# Side-chain substitutions in a minibinder against a MoaD/ThiS family protein

The starting design is an 81-residue minibinder that lays two helices across the strands and adjoining loops of its target, a MoaD/ThiS family protein from Xanthomonadaceae. All structures and binding changes described here are computational predictions, not experimental observations.

Target sequence: MDRKEDGAAASAPSLADVVVLIPSGLRRFTGQAGSVDVQAETVGQALRLISDQYPLLRTQMFAGDQQLRRFINVFLNSKDIRFLQQEQTPLRPQDVITILPAIAGG

Starting design: SEEEIEARIENLEEMIRAFGRRKREAFAEGRRLIRAARDDEEEFEDLKEQFRDMRRDWEKVERKFVRQYRREQRRLRRLLQ

The predicted pose of the binder on its target:
Amino acid sequence: MDRKEDGAAASAPSLADVVVLIPSGLRRFTGQAGSVDVQAETVGQALRLISDQYPLLRTQMFAGDQQLRRFINVFLNSKDIRFLQQEQTPLRPQDVITILPAIAGG
Amino acid sequence: SEEEIEARIENLEEMIRAFGRRKREAFAEGRRLIRAARDDEEEFEDLKEQFRDMRRDWEKVERKFVRQYRREQRRLRRLLQ
């Protein structure tokens, strides 16, 4: 019984076309865009892609080495990703990611 | 099946409740931060402004999610008829 090693590796998830909704409090960092279309495999990848496209947004959403700031709340199709797989949560086509910040203490 | 449909209706209701709980947590934390800053006029006013913006965003998104969930619940209930 022989298994192709490439077969096991080739079962990785595929890219999905999704939209990321930007709350009004963050739109000054995306040139007033209220949404950003991205192609990504996971929620974390989608967030990193928009932060690469909008460097000022990156500083609001991430600390240092791509660690999502604690006060940033992320929802996938209205579900809090803390109750899913966090940044590793897989995406499907036409998924909607919503970002909602809480206020940050000094 | 009817059991699957009923479970989906209840899951949508729980999603509404869960969003409301997370919103209340965020607002409560925000109010604590504002209260803790009350002796620093600049920080106090800044946090209050941030809180107003946060509240507006959360409430707007909540209305949107709840509308979507209620619409789907109505569709599912018609399938039980």
């Amino acid at each position: 019984m022989d298994r192709k090693e490439d077969g096991a590796a080739a079962s990785a998830p595929s890219l999905a076309d999704v939209v990321v909704l930007i709350p009004s409090g963050l739109r000054r960092f995306t040139g007033q865009a209220g949404s950003v279309d991205v192609q990504a495999e996971t929620v974390g990848q989608a967030l990193r892609l928009i932060s690469d496209q909008y460097p000022l947004l990156r500083t609001q959403m991430f600390a240092g080495d791509q660690q999502l700031r604690r006060f940033i709340n992320v929802f996938l199709n209205s579900k809090d990703i803390r109750f899913l797989q966090q940044e590793q949560t897989p995406l499907r086509p036409q998924d909607v990611i919503t970002i909602l910040p809480a206020i940050a203490g000094g | 099946s009817e059991e699957e449909i009923e479970a989906r209706i209840e899951n949508l209701e729980e999603m509404i409740r869960a969003f409301g709980r997370r919103k209340r947590e965020a607002f409560a934390e925000g109010r604590r931060l504002i209260r803790a800053a009350r002796d620093d006029e600049e920080e106090f006013e800044d946090l209050k402004e941030q809180f107003r913006d946060m509240r507006r965003d959360w409430e707007k998104v909540e209305r949107k999610f709840v509308r979507q969930y209620r619409r789907e619940q109505r569709r599912l209930r018609r399938l039980l008829q």

On binder helix 1, Met15 rests against target Lys79, Phe19 covers target Phe75 and Leu100, and Arg22 hydrogen-bonds to target Asn73. On helix 2, Trp58, Val61 and Phe65 line the target's strands, while Asp57 meets the target loop from Pro23 to Gly25. Binder Leu33, Gln50, Phe51 and Met54 gather around Ile103 in the target's C-terminal tail.

Each trial makes substitutions in the template, the best binder so far, and is judged against it.

## Helix 2 and the target's strands and loops

In trial 1, the D57E substitution seems to do nothing to predicted binding. Binder Asp57 hydrogen-bonds to target Ser24 and to the backbone of Ser24 and Gly25. The longer glutamate keeps a bond to Ser24 and reaches target Leu100, which may offset its loss of the backbone bonds. The template keeps Asp57.

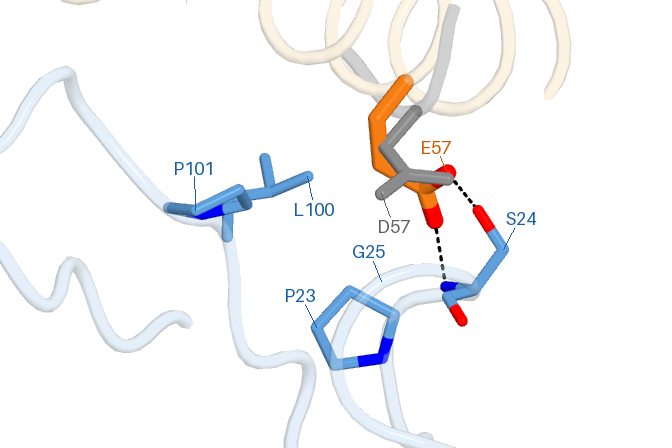
D57E beside target Pro23, Ser24, Gly25 and Leu100, with the old side chain in gray, the new one in orange and target residues in blue. Only one of the repeated predictions is pictured each time, with dashes for its possible hydrogen bonds; the text goes by what most predictions agree on, which may be fewer bonds.

Trial 2 introduces F65L, which is predicted to bind more loosely than the template. Binder Phe65 spans target Phe75, Ser78 and Thr98, whereas leucine reaches only Ser78. Nonpolar character alone is apparently insufficient when the side chain covers so little of this surface, and the substitution is dropped.

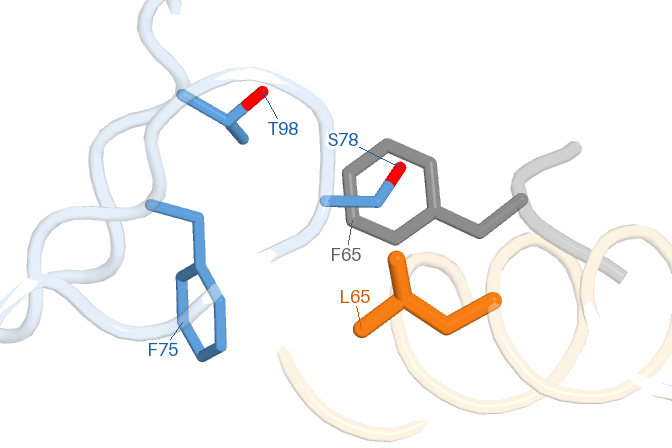
F65L with target Phe75, Ser78 and Thr98.

With W58Y in trial 3, the binder's predicted hold on the target tightens. Binder Trp58 lies against target Asn73 and Leu100 and hydrogen-bonds to the backbone of Pro101. Tyrosine stays against Leu100 but bonds instead to Asn73 and the Leu100 backbone, so its ring and hydroxyl may better match this partly polar site.

Nearby, binder Arg22 trades its bond to target Asn73 for packing against target Phe75, Asp80 and Phe83, and binder Asp57 loses some contact with its loop. W58Y enters the template.

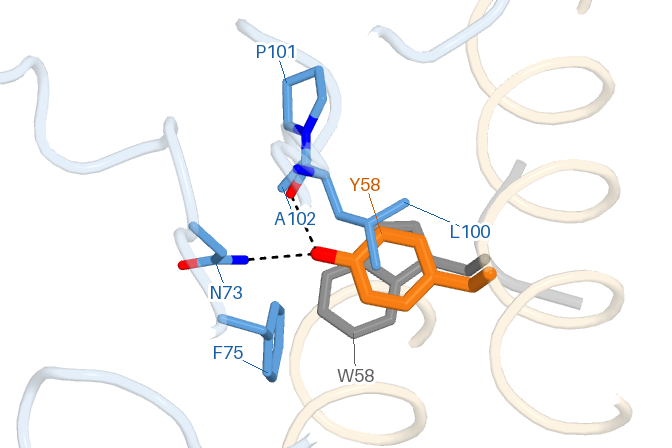
W58Y with target Asn73, Phe75, Leu100 and Pro101.

In trial 4, the L33R and F65Q substitutions together seem to hurt predicted binding greatly. On helix 1, Arg33 gives up leucine's contact with target Ile103 and bonds to the backbone of target Gly105. On helix 2, Gln65 replaces packing against target Asn77 and Ser78 with a bond to the Ser78 backbone. Binder Tyr58 also loses its bond to target Leu100. The new polar contacts may be poor compensation for lost packing, but neither substitution can be blamed alone. Both are discarded.

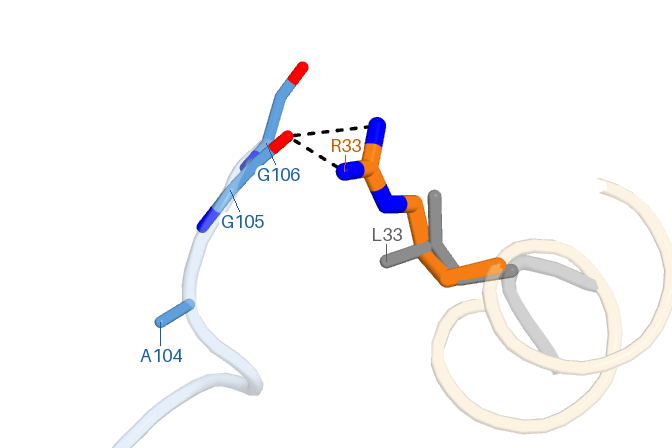
L33R near target Ala104, Gly105 and Gly106, with the old binder laid onto the new pose.

Trial 5 introduces F65M, which is expected to bind far more loosely than the template. Methionine only grazes target Ser78 and lacks the ring's contact with target Asn77. The binder also shifts, bringing its Met15 and Ala18 against target Phe83. As with leucine, reduced coverage of this patch is a plausible cause, and Phe65 stays.

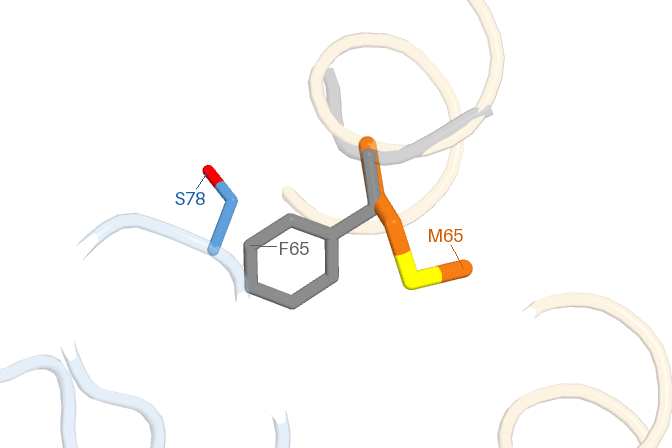
F65M beside target Ser78, with the old binder superimposed on the new pose.

## Helix 1 and the loops flanking the strands

With R17E in trial 6, the binder's modelled hold is unchanged. Neither arginine nor glutamate at this helix 1 position makes lasting contact with the target, which probably explains why reversing the charge matters so little. The template retains Arg17.

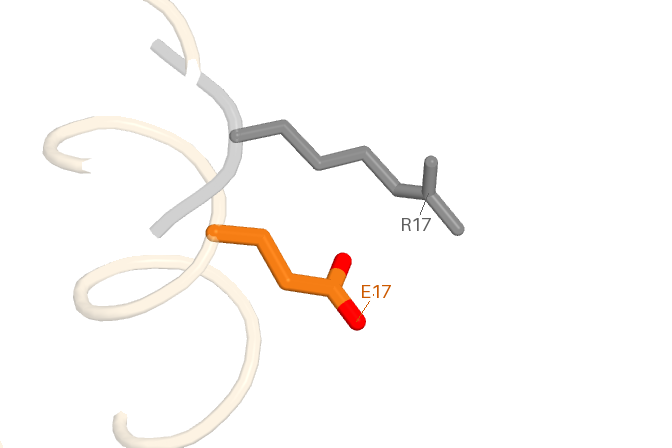
R17E, with no target residue close enough to be drawn.

In trial 7, the F19R and A26G pair seems to weaken predicted binding severely. In the template, binder Phe19 covers target Phe75 and Leu100, and binder Ala26 just brushes target Ala102. The variant cannot be placed reliably on the target, so its contacts are unknown. A charge on a nonpolar patch could be costly, and glycine could destabilize helix 1, but the trial does not separate these effects. Neither substitution is kept.

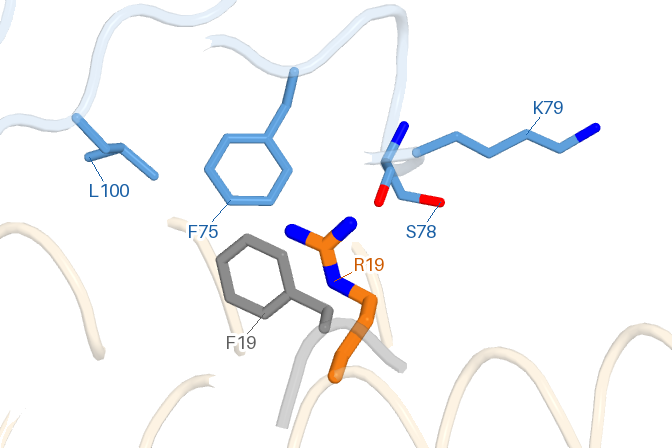
F19R near target Phe75, Ser78, Lys79 and Leu100, with the variant laid onto the earlier design's pose.

Trial 8 combines M15W and D57T, and the predicted binding is much looser than the template's. Binder Met15 ordinarily lies along target Lys79, while binder Asp57 touches target Pro23 and hydrogen-bonds to Ser24. Again, no dependable arrangement of the complex emerges. Tryptophan may be too bulky, or the uncharged, branched threonine may serve the loop poorly, but there are no new contacts to test either idea. The template stands.

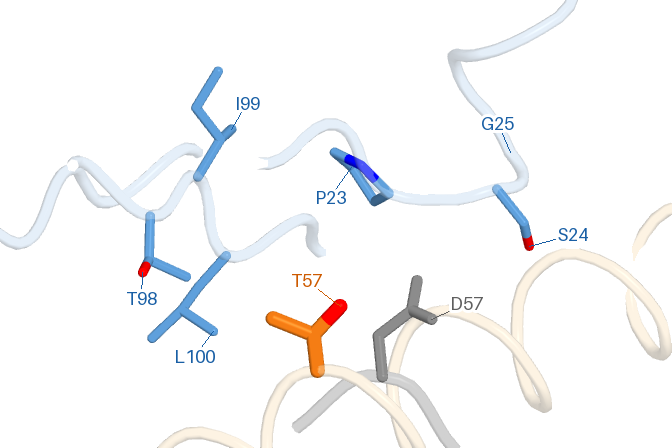
D57T with target Pro23, Ser24, Gly25 and Thr98 to Leu100.

With A18F in trial 9, the binder's computed hold tightens. Ala18 on helix 1 has no persistent partner, whereas phenylalanine reaches Asp80, Arg82 and Phe83 in a target loop. The ring probably helps by covering surface that a methyl group leaves open.

The binder settles into a shifted position, in which its Met15 also meets target Phe83. Binder Arg22 leaves target Phe75, Asp80 and Phe83 to hydrogen-bond with target Asn73 and the Arg70 backbone. A18F joins W58Y in the template.

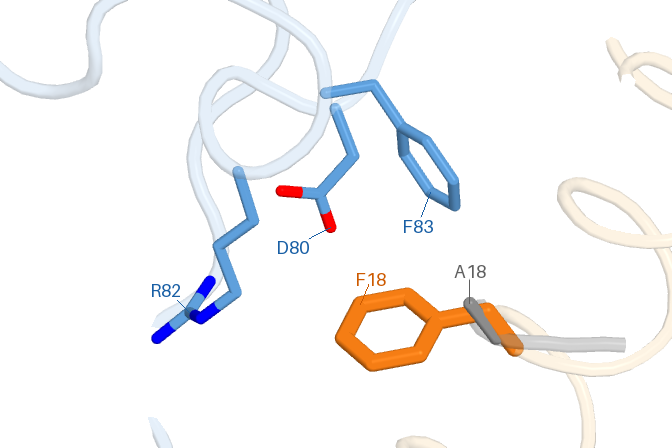
A18F with target Asp80, Arg82 and Phe83, the old binder being overlaid on the new pose.

## The rim of the interface

In trial 10, the N11E and Q73L substitutions seem to help predicted binding. Asn11 on helix 1 only skims target Phe83, while Glu11 forms a salt bridge with target Lys79. Binder position 73, on helix 2, has no stable target contact as either glutamine or leucine. The salt bridge is the more visible explanation, although leucine might favor the helix, and neither substitution is tested alone.

Packing also rearranges: binder Val61 gains target Phe75, binder Phe65 exchanges target Thr98 for Asn77, and binder Phe19 loses target Leu100. Binder Lys60 comes near the like-charged target Arg27. Both substitutions are carried forward.

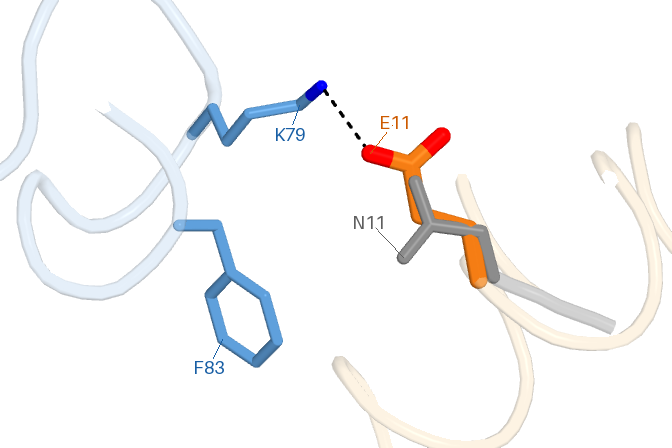
N11E with target Lys79 and Phe83.

Trial 11 introduces D46E, which is probably indistinguishable from the template in predicted affinity. Both acids at this helix 2 position form a salt bridge with target Arg28, whose flexible side chain presumably accommodates the extra methylene. Asp46 is retained.

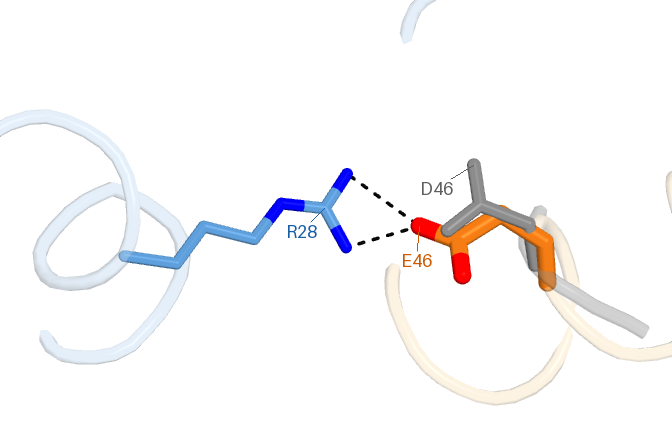
D46E beside target Arg28.

With R8E in trial 12, the predicted hold stays about the same. Arg8 on helix 1 places a positive charge near target Lys79. Glutamate removes that pairing but finds no regular partner of its own, and the outcome suggests that any repulsion here costs little. Arg8 remains.

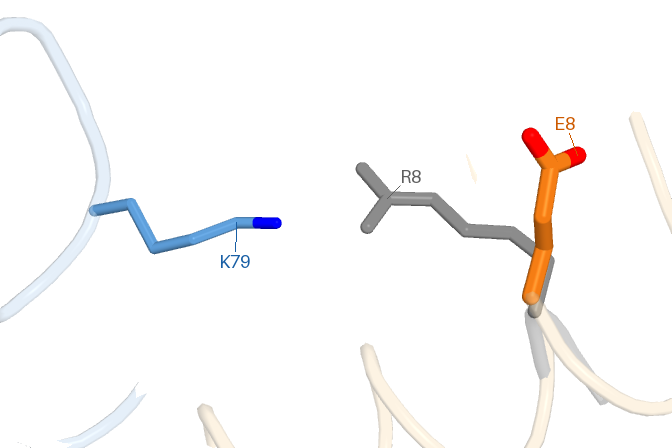
R8E beside target Lys79.

In trial 13, the R8H and L33V pair seems to make no difference to predicted binding. Binder His8 removes the like-charge approach to target Lys79 without establishing a contact. Farther along helix 1, Val33 preserves leucine's packing against target Ile103, so a smaller nonpolar residue appears adequate there. Neither substitution is adopted.

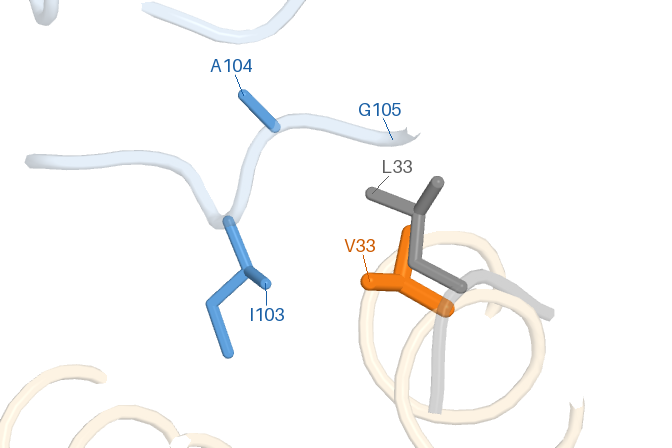
L33V with target Ile103, Ala104 and Gly105.

## The surface around target Phe75 and Leu100

Trial 14 introduces F19A, which is predicted to bind far more loosely than the template. Binder Phe19 sits against target Phe75, and alanine keeps no consistent contact with the target. Binder Val61 also slips from Phe75 toward target Thr98, and binder Gln50 loses target Ile103. This single substitution isolates position 19, suggesting that its ring both covers Phe75 and supports neighboring contacts. Phe19 is kept.

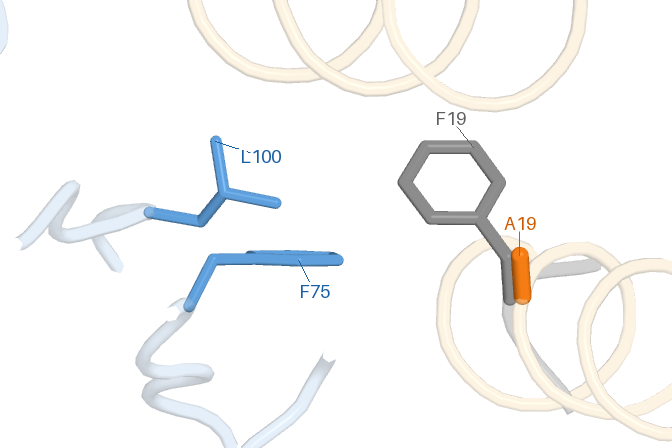
F19A with target Phe75 and Leu100.

With V61L in trial 15, the binder's modelled hold loosens. Val61 on helix 2 touches target Phe75 and Leu100, while leucine keeps Leu100 but exchanges Phe75 for target Thr98. Binder Phe19 regains Leu100, evidently without making up the difference. The compact valine may simply fit this space better, and it stays in the template.

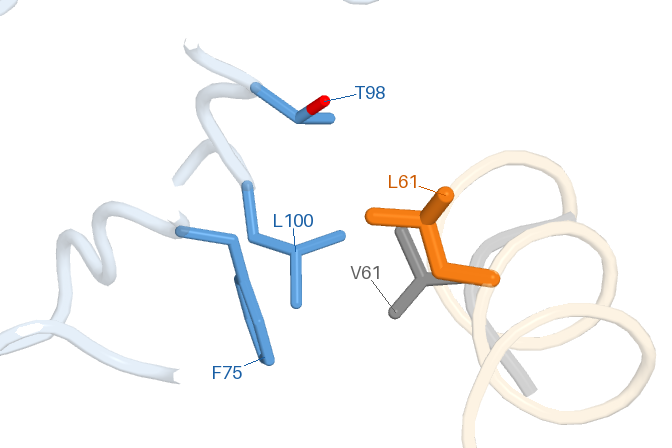
V61L with target Phe75, Thr98 and Leu100.

## The target's outer loops and tail

In trial 16, the R22S substitution seems to leave predicted binding as it is. Arg22 on helix 1 hydrogen-bonds to target Asn73 and to the backbone of Arg70 and Ile72. Serine loses these bonds and instead bonds to target Arg82. The contacts do not readily explain why so large a change is tolerated. The template keeps Arg22.

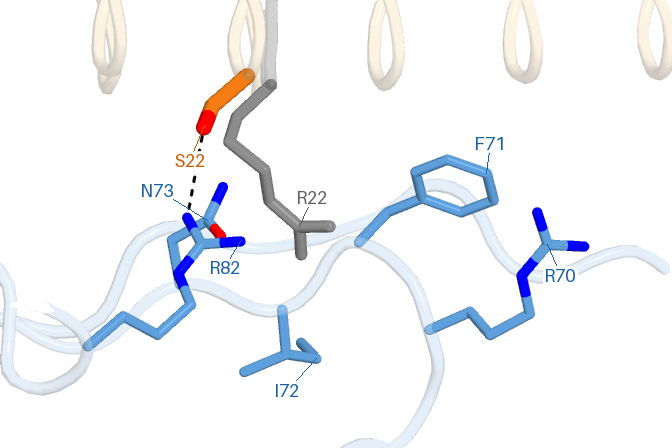
R22S with target Arg70, Ile72, Asn73 and Arg82.

Trial 17 introduces L33W, whose computed binding is probably no different from the template's. Binder Leu33 touches target Ile103, and tryptophan extends this contact to Ala104 and Gly105. Covering more of a small-residue, possibly mobile tail appears to add little, and Leu33 is retained.

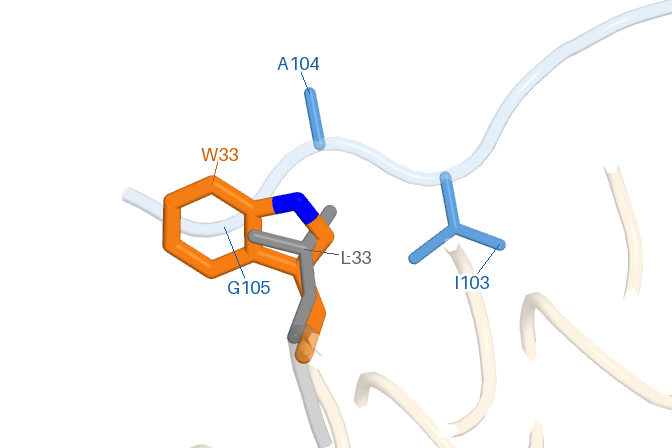
L33W with target Ile103, Ala104 and Gly105.

With F65I in trial 18, the binder's predicted hold is essentially unchanged. Isoleucine loses the ring's contact with target Asn77 but remains against target Phe75 and Ser78. Leucine and methionine reach only Ser78, so packing that extends beyond that residue may matter more than aromaticity. Those trials use earlier templates, however, which limits the comparison. Phe65 stays.

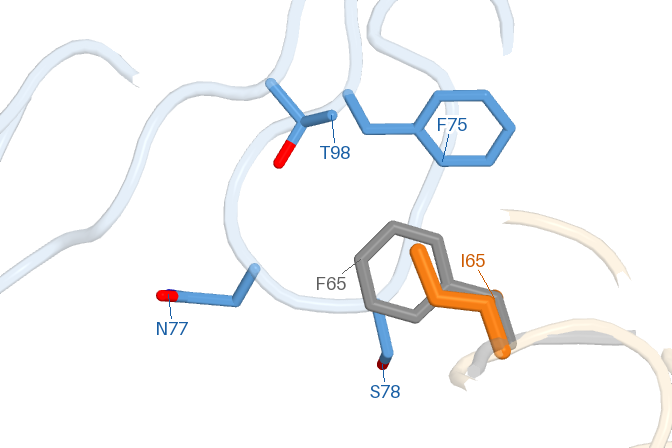
F65I with target Phe75, Asn77, Ser78 and Thr98.

## The whole interface

The best design overall is the template from trial 10, carrying N11E, A18F, W58Y and Q73L. It is predicted to bind far better than the starting design, and its interface is modelled with confidence.

Final design: SEEEIEARIEELEEMIRFFGRRKREAFAEGRRLIRAARDDEEEFEDLKEQFRDMRRDYEKVERKFVRQYRRELRRLRRLLQ

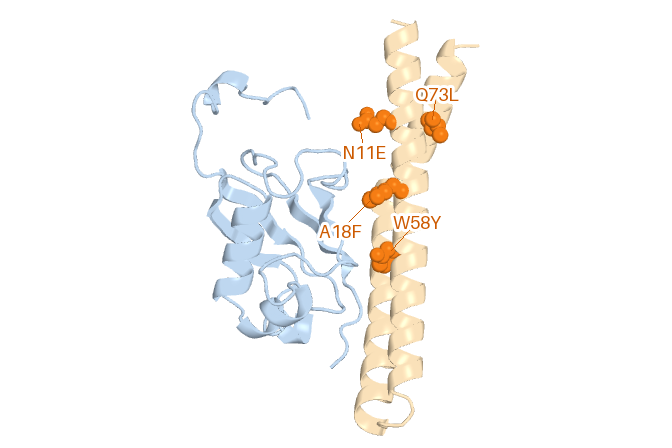
The final complex, with the target in pale blue, the binder in pale orange and side chains that differ from the start as orange spheres.

The predictions favor a binder that fits closely over target Phe75 and Leu100, with phenylalanine at binder position 19, compact valine at 61 and tyrosine at 58, where the hydroxyl can reach target Asn73. Binder position 65 calls for a nonpolar side chain that packs beyond target Ser78, as phenylalanine does and isoleucine can in the final template. Phenylalanine at binder position 18 extends the interface onto target Asp80, Arg82 and Phe83. Glutamate at binder position 11, facing target Lys79, is also favored, though only tested together with Q73L.

Binder positions 8, 17, 22 and 46 tolerate the replacements tried, position 57 accepts either acid, and position 33 accepts nonpolar residues of varied size against target Ile103. The predictions argue against alanine at binder position 19, leucine at 61, and leucine or methionine at 65. They also disfavor the pairs L33R with F65Q, F19R with A26G, and M15W with D57T, the first two of which put charged or polar groups where the template supplies nonpolar packing.